Substitutions in a minibinder against a DUF503 protein

The target was the DUF503 domain-containing protein from Aerophobetes bacterium.

Target sequence: MVIGTLELYIRLLSCNSLKDKRRIVKSLLSRIRNNFNVSIAEVGDYPLWRRAKIGIAFLSPNIQYSNKVLDKILEFIEKEGDFFIIDYRKEIL

Starting binder sequence: HPRRPRTLEEQRAAREELLEAYLEVLLVAFGRYEEKMRRGRGRMSPEERAELFAAYQRRVERALAQFEARLEELLERDREWNALQ

The predicted pose of the binder on its target:
Amino acid sequence: MVIGTLELYIRLLSCNSLKDKRRIVKSLLSRIRNNFNVSIAEVGDYPLWRRAKIGIAFLSPNIQYSNKVLDKILEFIEKEGDFFIIDYRKEIL
Amino acid sequence: HPRRPRTLEEQRAAREELLEAYLEVLLVAFGRYEEKMRRGRGRMSPEERAELFAAYQRRVERALAQFEARLEELLERDREWNALQ
């Protein structure tokens, strides 16, 4: 049993205010929660309206399954037209 | 809410924003690769070094694919609008 973690650094495209950012990020977190069995929250870059730092954690039976889930989450985000993944850091504990 | 058409200036700004995001990814990916190579200097096997480079290559390939997909979507939408003008 392992814990998969993912830290995401996302640029929000065509985002023009902190109000827009809060709505967009809240919607993204909700969609990920609904499609993946993970714990997820915004964890930084709060005052930056065109950036978001998102943390994800989940229990996994093994390293291979953890990597599969992380890749699917990344693919899910990459299909959204309003986001561009700047960087990600994955760690399996 | 329905999408609003973009002016030509807004179309240019959107392309520039996308390019800036892509270039930032490339810089971050290379910086991360260099950091890992530096921290592992003298302690990594050739196979471990090759895997770090391969991981970097996959990040670059993923960034390019993301950029191309976003750019094609942006250009297609703007082309349709411009044709109606």

Nothing was measured at the bench; all structures and effects on binding were predicted by a model.

Step 1. The variant carrying Glu17→Lys/Glu20→Asn in the binder's first helix ranked far lower than the starting design. Glu17 had rested against target Leu13 and hydrogen-bonded to the backbone of target Ser14, while Glu20 had formed a salt bridge with target Arg11. The variant could not be placed reliably. Removing acids and adding a positive charge near an arginine was a plausible cause, though neither substitution was tested alone. The starting design remained the current lead.

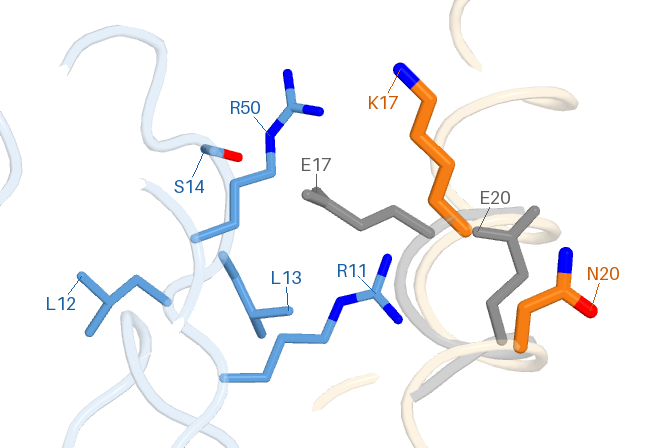
Glu17→Lys/Glu20→Asn overlaid on the earlier pose, with old side chains in gray, new ones in orange, and target Arg11, Leu13, Ser14 and Arg50 in blue. These views use one predicted model apiece and draw its polar contacts as dashes; only those that persist from model to model count as bonds in the text.

Step 2. With Val25→Ala, the design was expected to be a much weaker binder. Val25, in the first helix, had packed against Phe84 and Ile86, hydrophobic residues on a target strand. No dependable binding mode emerged for the alanine variant, suggesting that this design needed the extra nonpolar surface of valine. The substitution was not kept.

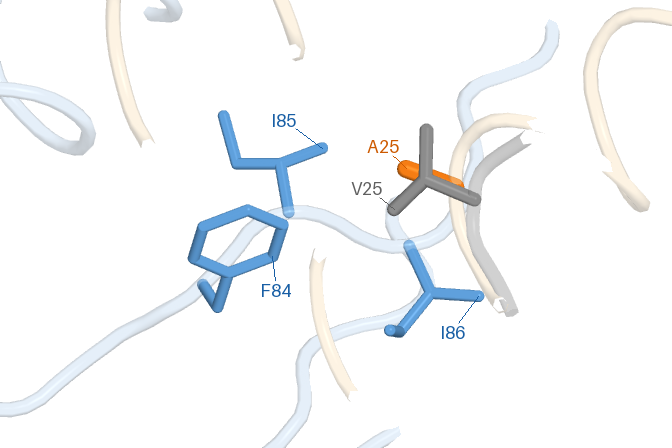
Val25→Ala overlaid on the earlier pose, beside target Phe84, Ile85 and Ile86.

Step 3. Val25→Ala/Gln66→Lys came out far behind in the prediction. Gln66, in the binder's second helix, had lain against target Glu78 and Phe84 and hydrogen-bonded to the backbone of target Ile85. The modelled complex was too uncertain to show what lysine did instead. Since Val25→Ala had already been very costly alone, the lysine's share could not be judged, and the current lead stood.

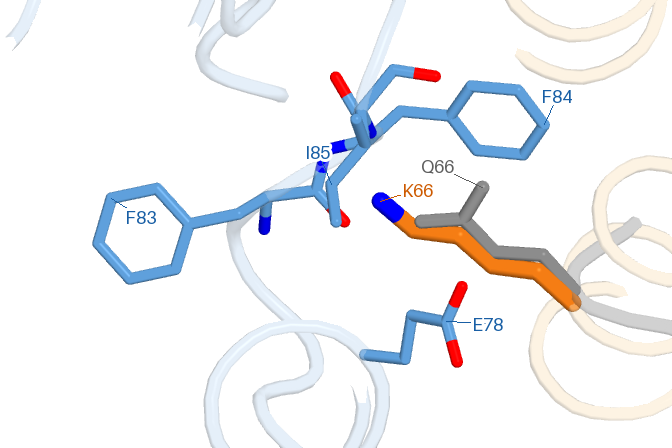
Gln66→Lys overlaid on the earlier pose, near target Glu78, Phe84 and Ile85.

Step 4. Ala55→Arg/Ala63→Asn, both in the second helix, was predicted to boost binding. Ala55 had made no consistent contact, whereas the longer Arg55 reached target Tyr88. Ala63 had only grazed target Phe84; Asn63 packed against it and hydrogen-bonded to the backbone of target Ile85. In the first helix, Ala21, Glu24 and Val25 gained packing with target Arg11, while Glu20 lost its salt bridge to it, Glu17 left target Leu13 and Glu24 left target Ile86. The added reach of either new side chain may have supplied the benefit. The variant became the current lead.

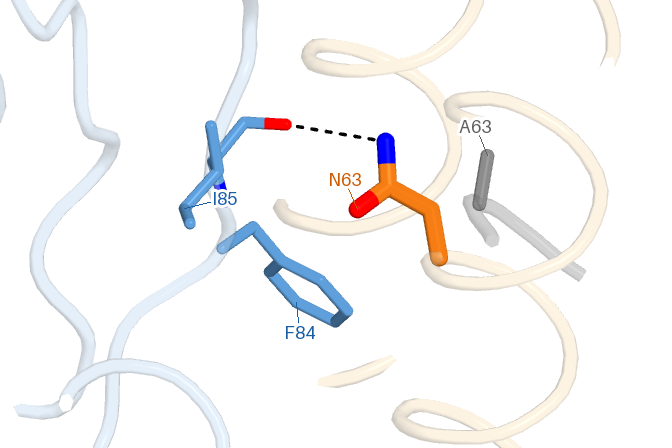
Ala63→Asn with target Phe84 and Ile85.

Step 5. Val25→Leu/Phe67→Val was expected to hurt severely. Val25 had contacted target Arg11, Phe84 and Ile86, and Phe67 had met the same Phe84 from the second helix. The model found no trustworthy arrangement for the variant. Leucine may have crowded the strand, or losing the aromatic ring may have left target Phe84 poorly covered. Both substitutions were dropped.

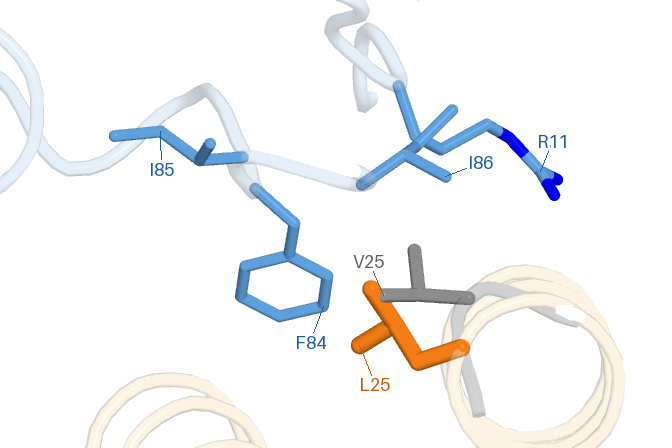
Val25→Leu among target Arg11, Phe84, Ile85 and Ile86.

Step 6. Val25→Ala, now made alongside Arg55 and Asn63, ranked higher than the current lead. Ala25 still packed against target Phe84 and Ile86 but no longer touched target Arg11. Contacts lost in step 4 returned: binder Glu17, Glu20 and Glu24 rejoined target Leu13, Arg11 and Ile86, respectively. Meanwhile, binder Glu24, Val28 and Ala29 gave up packing with target Arg11, Arg51 and Ile86, in that order. The contrast with step 2 showed that the effect depended on the rest of the binder. Perhaps added support from the second helix let the first settle around a smaller side chain. Ala25 was carried forward.

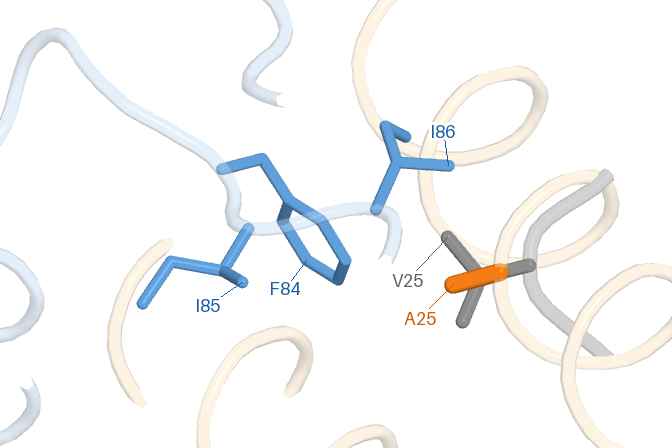
Val25→Ala near target Phe84, Ile85 and Ile86, with the old binder overlaid on the new pose.

Step 7. Leu18→Phe/Glu73→Leu was predicted to diminish binding. In the first helix, Phe18 kept leucine's contact with target Phe84 and added target Leu13. In the second, Leu73 lost the glancing contact that glutamate had made with target Gly81. Binder Arg70 gained packing with target Glu78, and binder Arg32 lost it with target Arg89. These contacts did not readily explain the decline, and the pair was set aside.

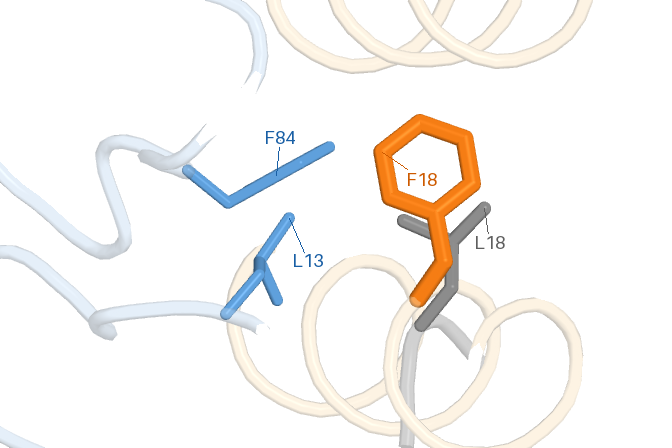
Leu18→Phe with target Leu13 and Phe84.

Step 8. Tyr22→Leu/Ala25→Trp ranked far below the current lead. Both first-helix residues had packed against target Phe84, and Ala25 against target Ile86 too. No reliable complex was obtained. Tryptophan was probably too bulky for a space that had held alanine or valine, although removing the tyrosine ring could also have mattered. Neither substitution was retained.

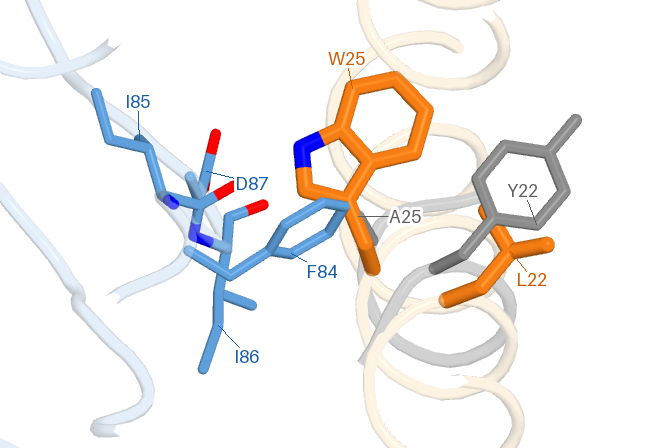
Tyr22→Leu/Ala25→Trp beside target Phe84, Ile85, Ile86 and Asp87.

Step 9. Glu17→Arg/Arg62→Leu came out behind in the prediction. Arg17 hydrogen-bonded to the target backbone at Leu13 instead of Ser14, and brought its positive charge close to target Arg50. In the second helix, Leu62 kept contact with target Tyr88 but lost arginine's packing with target Leu74 and its salt bridge with target Glu78. Binder Arg70 also gained contact with target Leu13 and lost its backbone bond to target Phe83. Poorer charge matching at either substituted site could have been responsible. The current lead was unchanged.

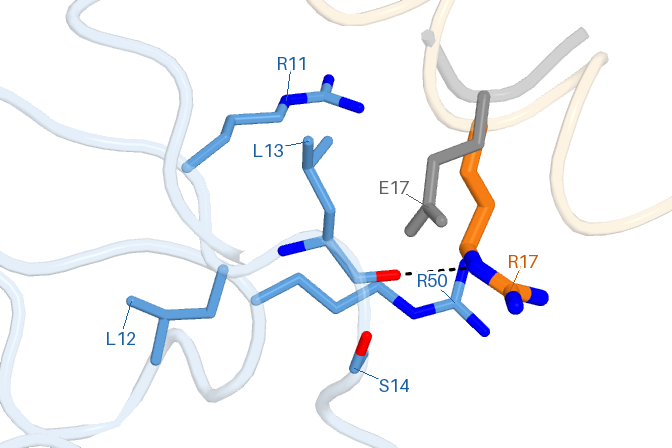
Glu17→Arg near target Arg11, Leu13, Ser14 and Arg50.

Step 10. The Asn63→Phe/Gln66→Arg variant was expected to be a weaker binder. Asn63 had by now only brushed target Phe84 and Ile85, and Phe63 packed against target Ile86. Arg66 stayed against target Glu78 and Phe84, but bonded to the backbone of Glu78 and abandoned glutamine's packing and hydrogen bond with target Ile85. Binder Arg59 also lost a hydrogen bond to target Tyr88. A looser hold on the strand may have outweighed the new contacts, and the pair was discarded.

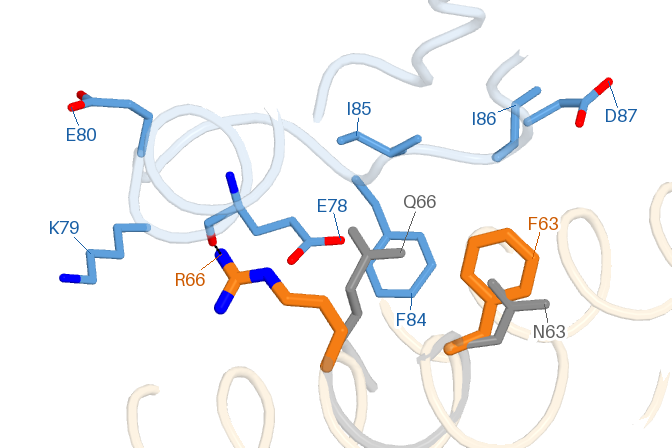
Asn63→Phe/Gln66→Arg with target Glu78, Phe84, Ile85 and Ile86.

Step 11. Gln66→Lys alone was predicted to diminish binding sharply. Lys66 touched only target Phe84, losing the packing with target Glu78 and Ile85 and the backbone bond to Ile85. Along the same helix, binder Arg59 lost its hydrogen bonds to target Tyr88, and binder Arg62 its packing there. Glutamine's amide can both donate and accept hydrogen bonds, whereas lysine's charged tip only donates, which probably made glutamine the better partner for the strand backbone. Gln66 stayed.

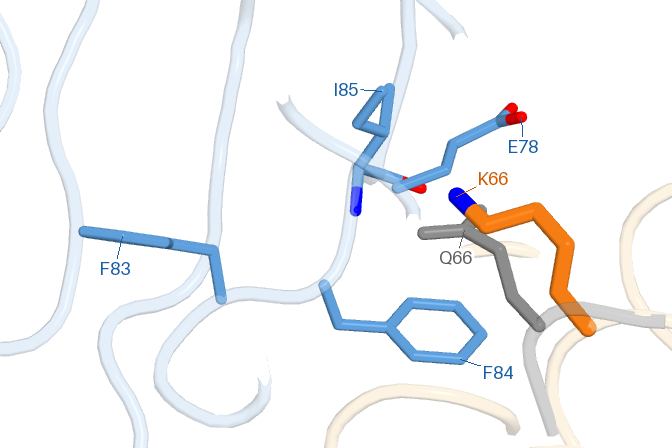
Gln66→Lys beside target Glu78, Phe83, Phe84 and Ile85.

Step 12. Glu17→Asp/Leu74→Tyr came out ahead in the prediction. Asp17 gave up packing with target Leu13, kept the backbone bond to target Ser14 and formed salt bridges with target Arg11 and Arg50. In the binder's second helix, Leu74 had lacked a regular partner, and Tyr74 only skimmed target Leu13, Ser14 and Gly81. The shorter acid seemed better placed for the target arginines, consistent with the lower ranks of variants carrying Lys17 or Arg17, but its effect was not separated from the tyrosine's. Both substitutions entered the current lead.

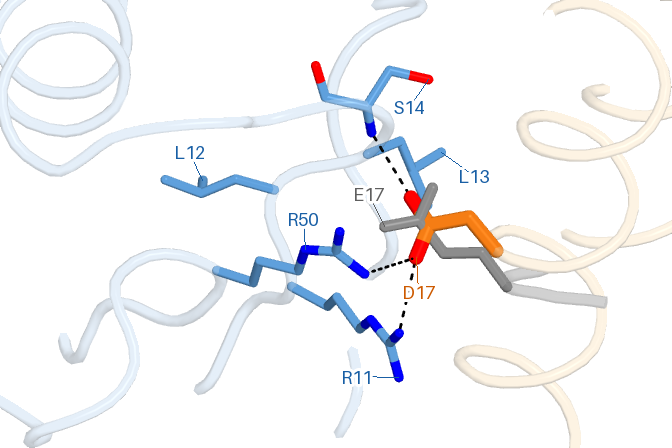
Glu17→Asp with target Arg11, Leu13, Ser14 and Arg50.

Step 13. Gln66→Gly/Arg70→Ala was expected to hurt. Of glutamine's contacts, Gly66 retained only a faint touch on target Phe84. Arg70, a turn further along the second helix, had hydrogen-bonded to the target backbone at Glu78, Glu80 and Phe83 and lain against target Gly81; Ala70 made no lasting contact. Losing these polar anchors was a likely cause, and glycine may also have loosened the helix. The pair was not adopted.

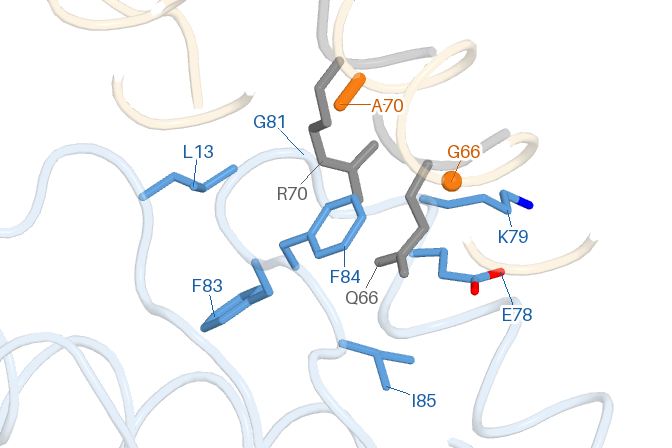
Gln66→Gly/Arg70→Ala near target Glu78, Gly81, Phe83, Phe84 and Ile85.

Step 14. With Leu27→Arg/Gln66→Lys, the design ranked far lower. Leu27, in the first helix, had made no sustained contact with the target, and the variant's placement was too doubtful for new contacts to be read. Given step 11, replacing Gln66 could have been enough to cause the drop, though an effect of Arg27 was not excluded. The current lead held.

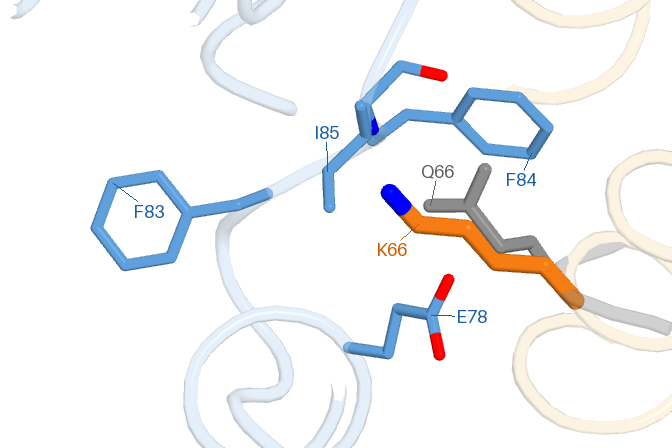
Gln66→Lys overlaid on the earlier pose, with target Glu78, Phe83, Phe84 and Ile85.

Step 15. Leu52→Ala/Gln66→Lys was expected to give a much weaker binder. Position 52, in the second helix, had no stable target contact before or after. Lys66 stayed against target Phe84 but left target Ile85 and bonded to the target backbone at Glu78, Glu80 and Phe83, the residues served by binder Arg70 in the current lead. Binder Leu18 lost target Phe84, and binder Arg59 lost its packing and backbone bond with target Tyr88. The lysine's new bonds apparently could not replace those along the strand, and the variant was dropped.

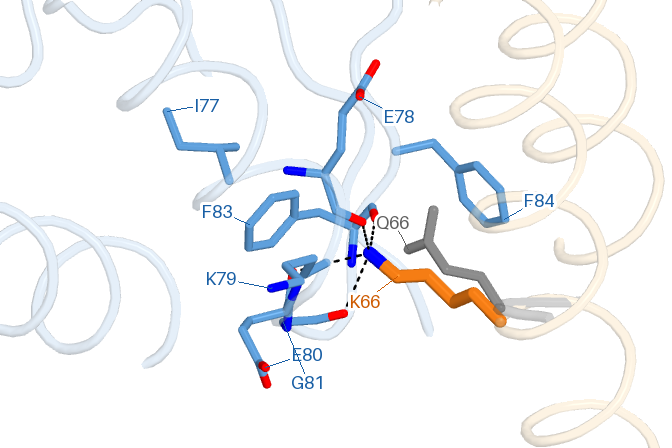
Gln66→Lys near target Glu78, Glu80, Phe83 and Phe84, with the old binder overlaid on the new pose.

Step 16. Ala50→Arg/Gln66→Lys came out far behind the current lead in the prediction. Neither alanine nor arginine at binder position 50, in the second helix, engaged the target consistently. Lys66 kept target Phe84 but bonded to the target backbone at Phe83 instead of Ile85. Other backbone bonds shifted too: that of binder Arg59 from target Tyr88 to Ile86, and that of binder Arg70 from target Glu78 to Gly81. The lysine was again the likelier cause, and neither substitution was kept.

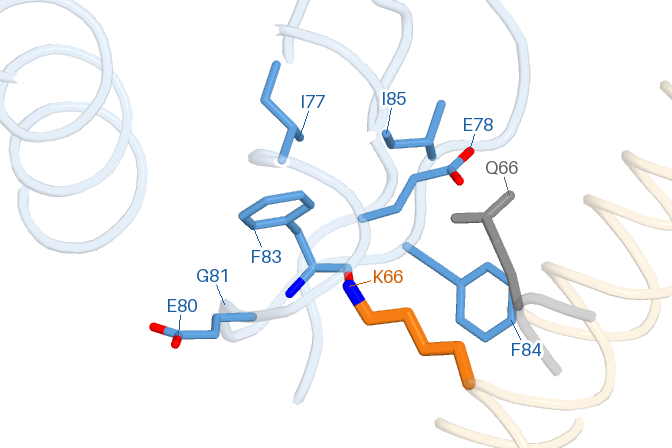
Gln66→Lys among target Glu78, Gly81, Phe83, Phe84 and Ile85.

Step 17. Gln66→Lys/Leu84→Ala was predicted to diminish binding greatly. Binder position 84, near the C-terminus, had no persistent target contact in either form. Lys66 made the same contacts as in step 15. Binder Arg59 and Arg70 lost their backbone bonds to target Tyr88 and Glu78, respectively, and binder Phe67 came away from target Phe84. This again suggested that replacing Gln66 disturbed the interface beyond its own site. The current lead was retained.

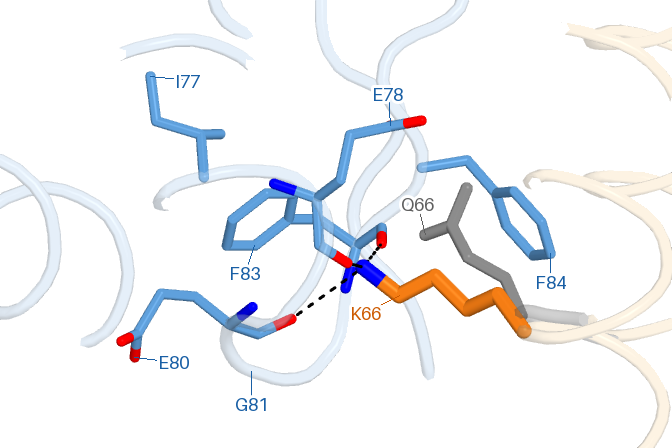
Gln66→Lys beside target Glu78, Glu80, Phe83 and Phe84, with the old binder overlaid on the new pose.

The best design overall came from step 12 and carried Glu17→Asp/Val25→Ala/Ala55→Arg/Ala63→Asn/Leu74→Tyr. It ranked far higher than the start, and its interface was predicted with confidence.

Final binder sequence: HPRRPRTLEEQRAAREDLLEAYLEALLVAFGRYEEKMRRGRGRMSPEERAELFARYQRRVERNLAQFEARLEEYLERDREWNALQ

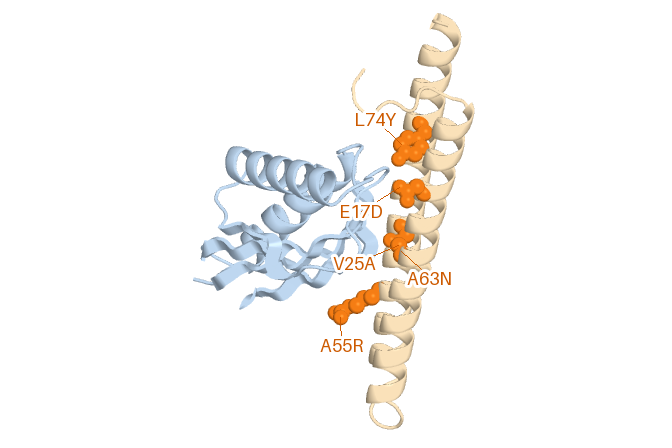
The whole final complex, with the target in pale blue, the binder in pale orange and side chains that differ from the start as orange spheres.

The predictions favored a close nonpolar fit around target Phe84 and Ile86, supplied by binder Leu18, Ala21, Tyr22, Ala25, Val28 and Phe67. Position 25 suited a small side chain, with alanine preferred to valine only once Arg55 and Asn63 were present, although neither of those was among the main final contacts.

Around this patch, they favored complementary charge: acids at binder positions 17, 20 and 24 facing target Arg11, Arg50 and Arg51, and arginines at 32, 59 and 62 facing target Asp87 and Glu78. They also favored hydrogen bonds to the target backbone, most clearly from binder Gln66 to target Ile85, supported by binder Arg59 at target Tyr88 and binder Arg70 around the loop after target Glu78.

The clearest thing to avoid was lysine in place of Gln66, which ranked far lower in every setting tried, even when it made new hydrogen bonds. On the weaker evidence of paired substitutions, the predictions also disfavored positive charge at binder position 17, extra bulk at 25, and loss of the aromatic rings at 22 and 67 or the arginines at 62 and 70.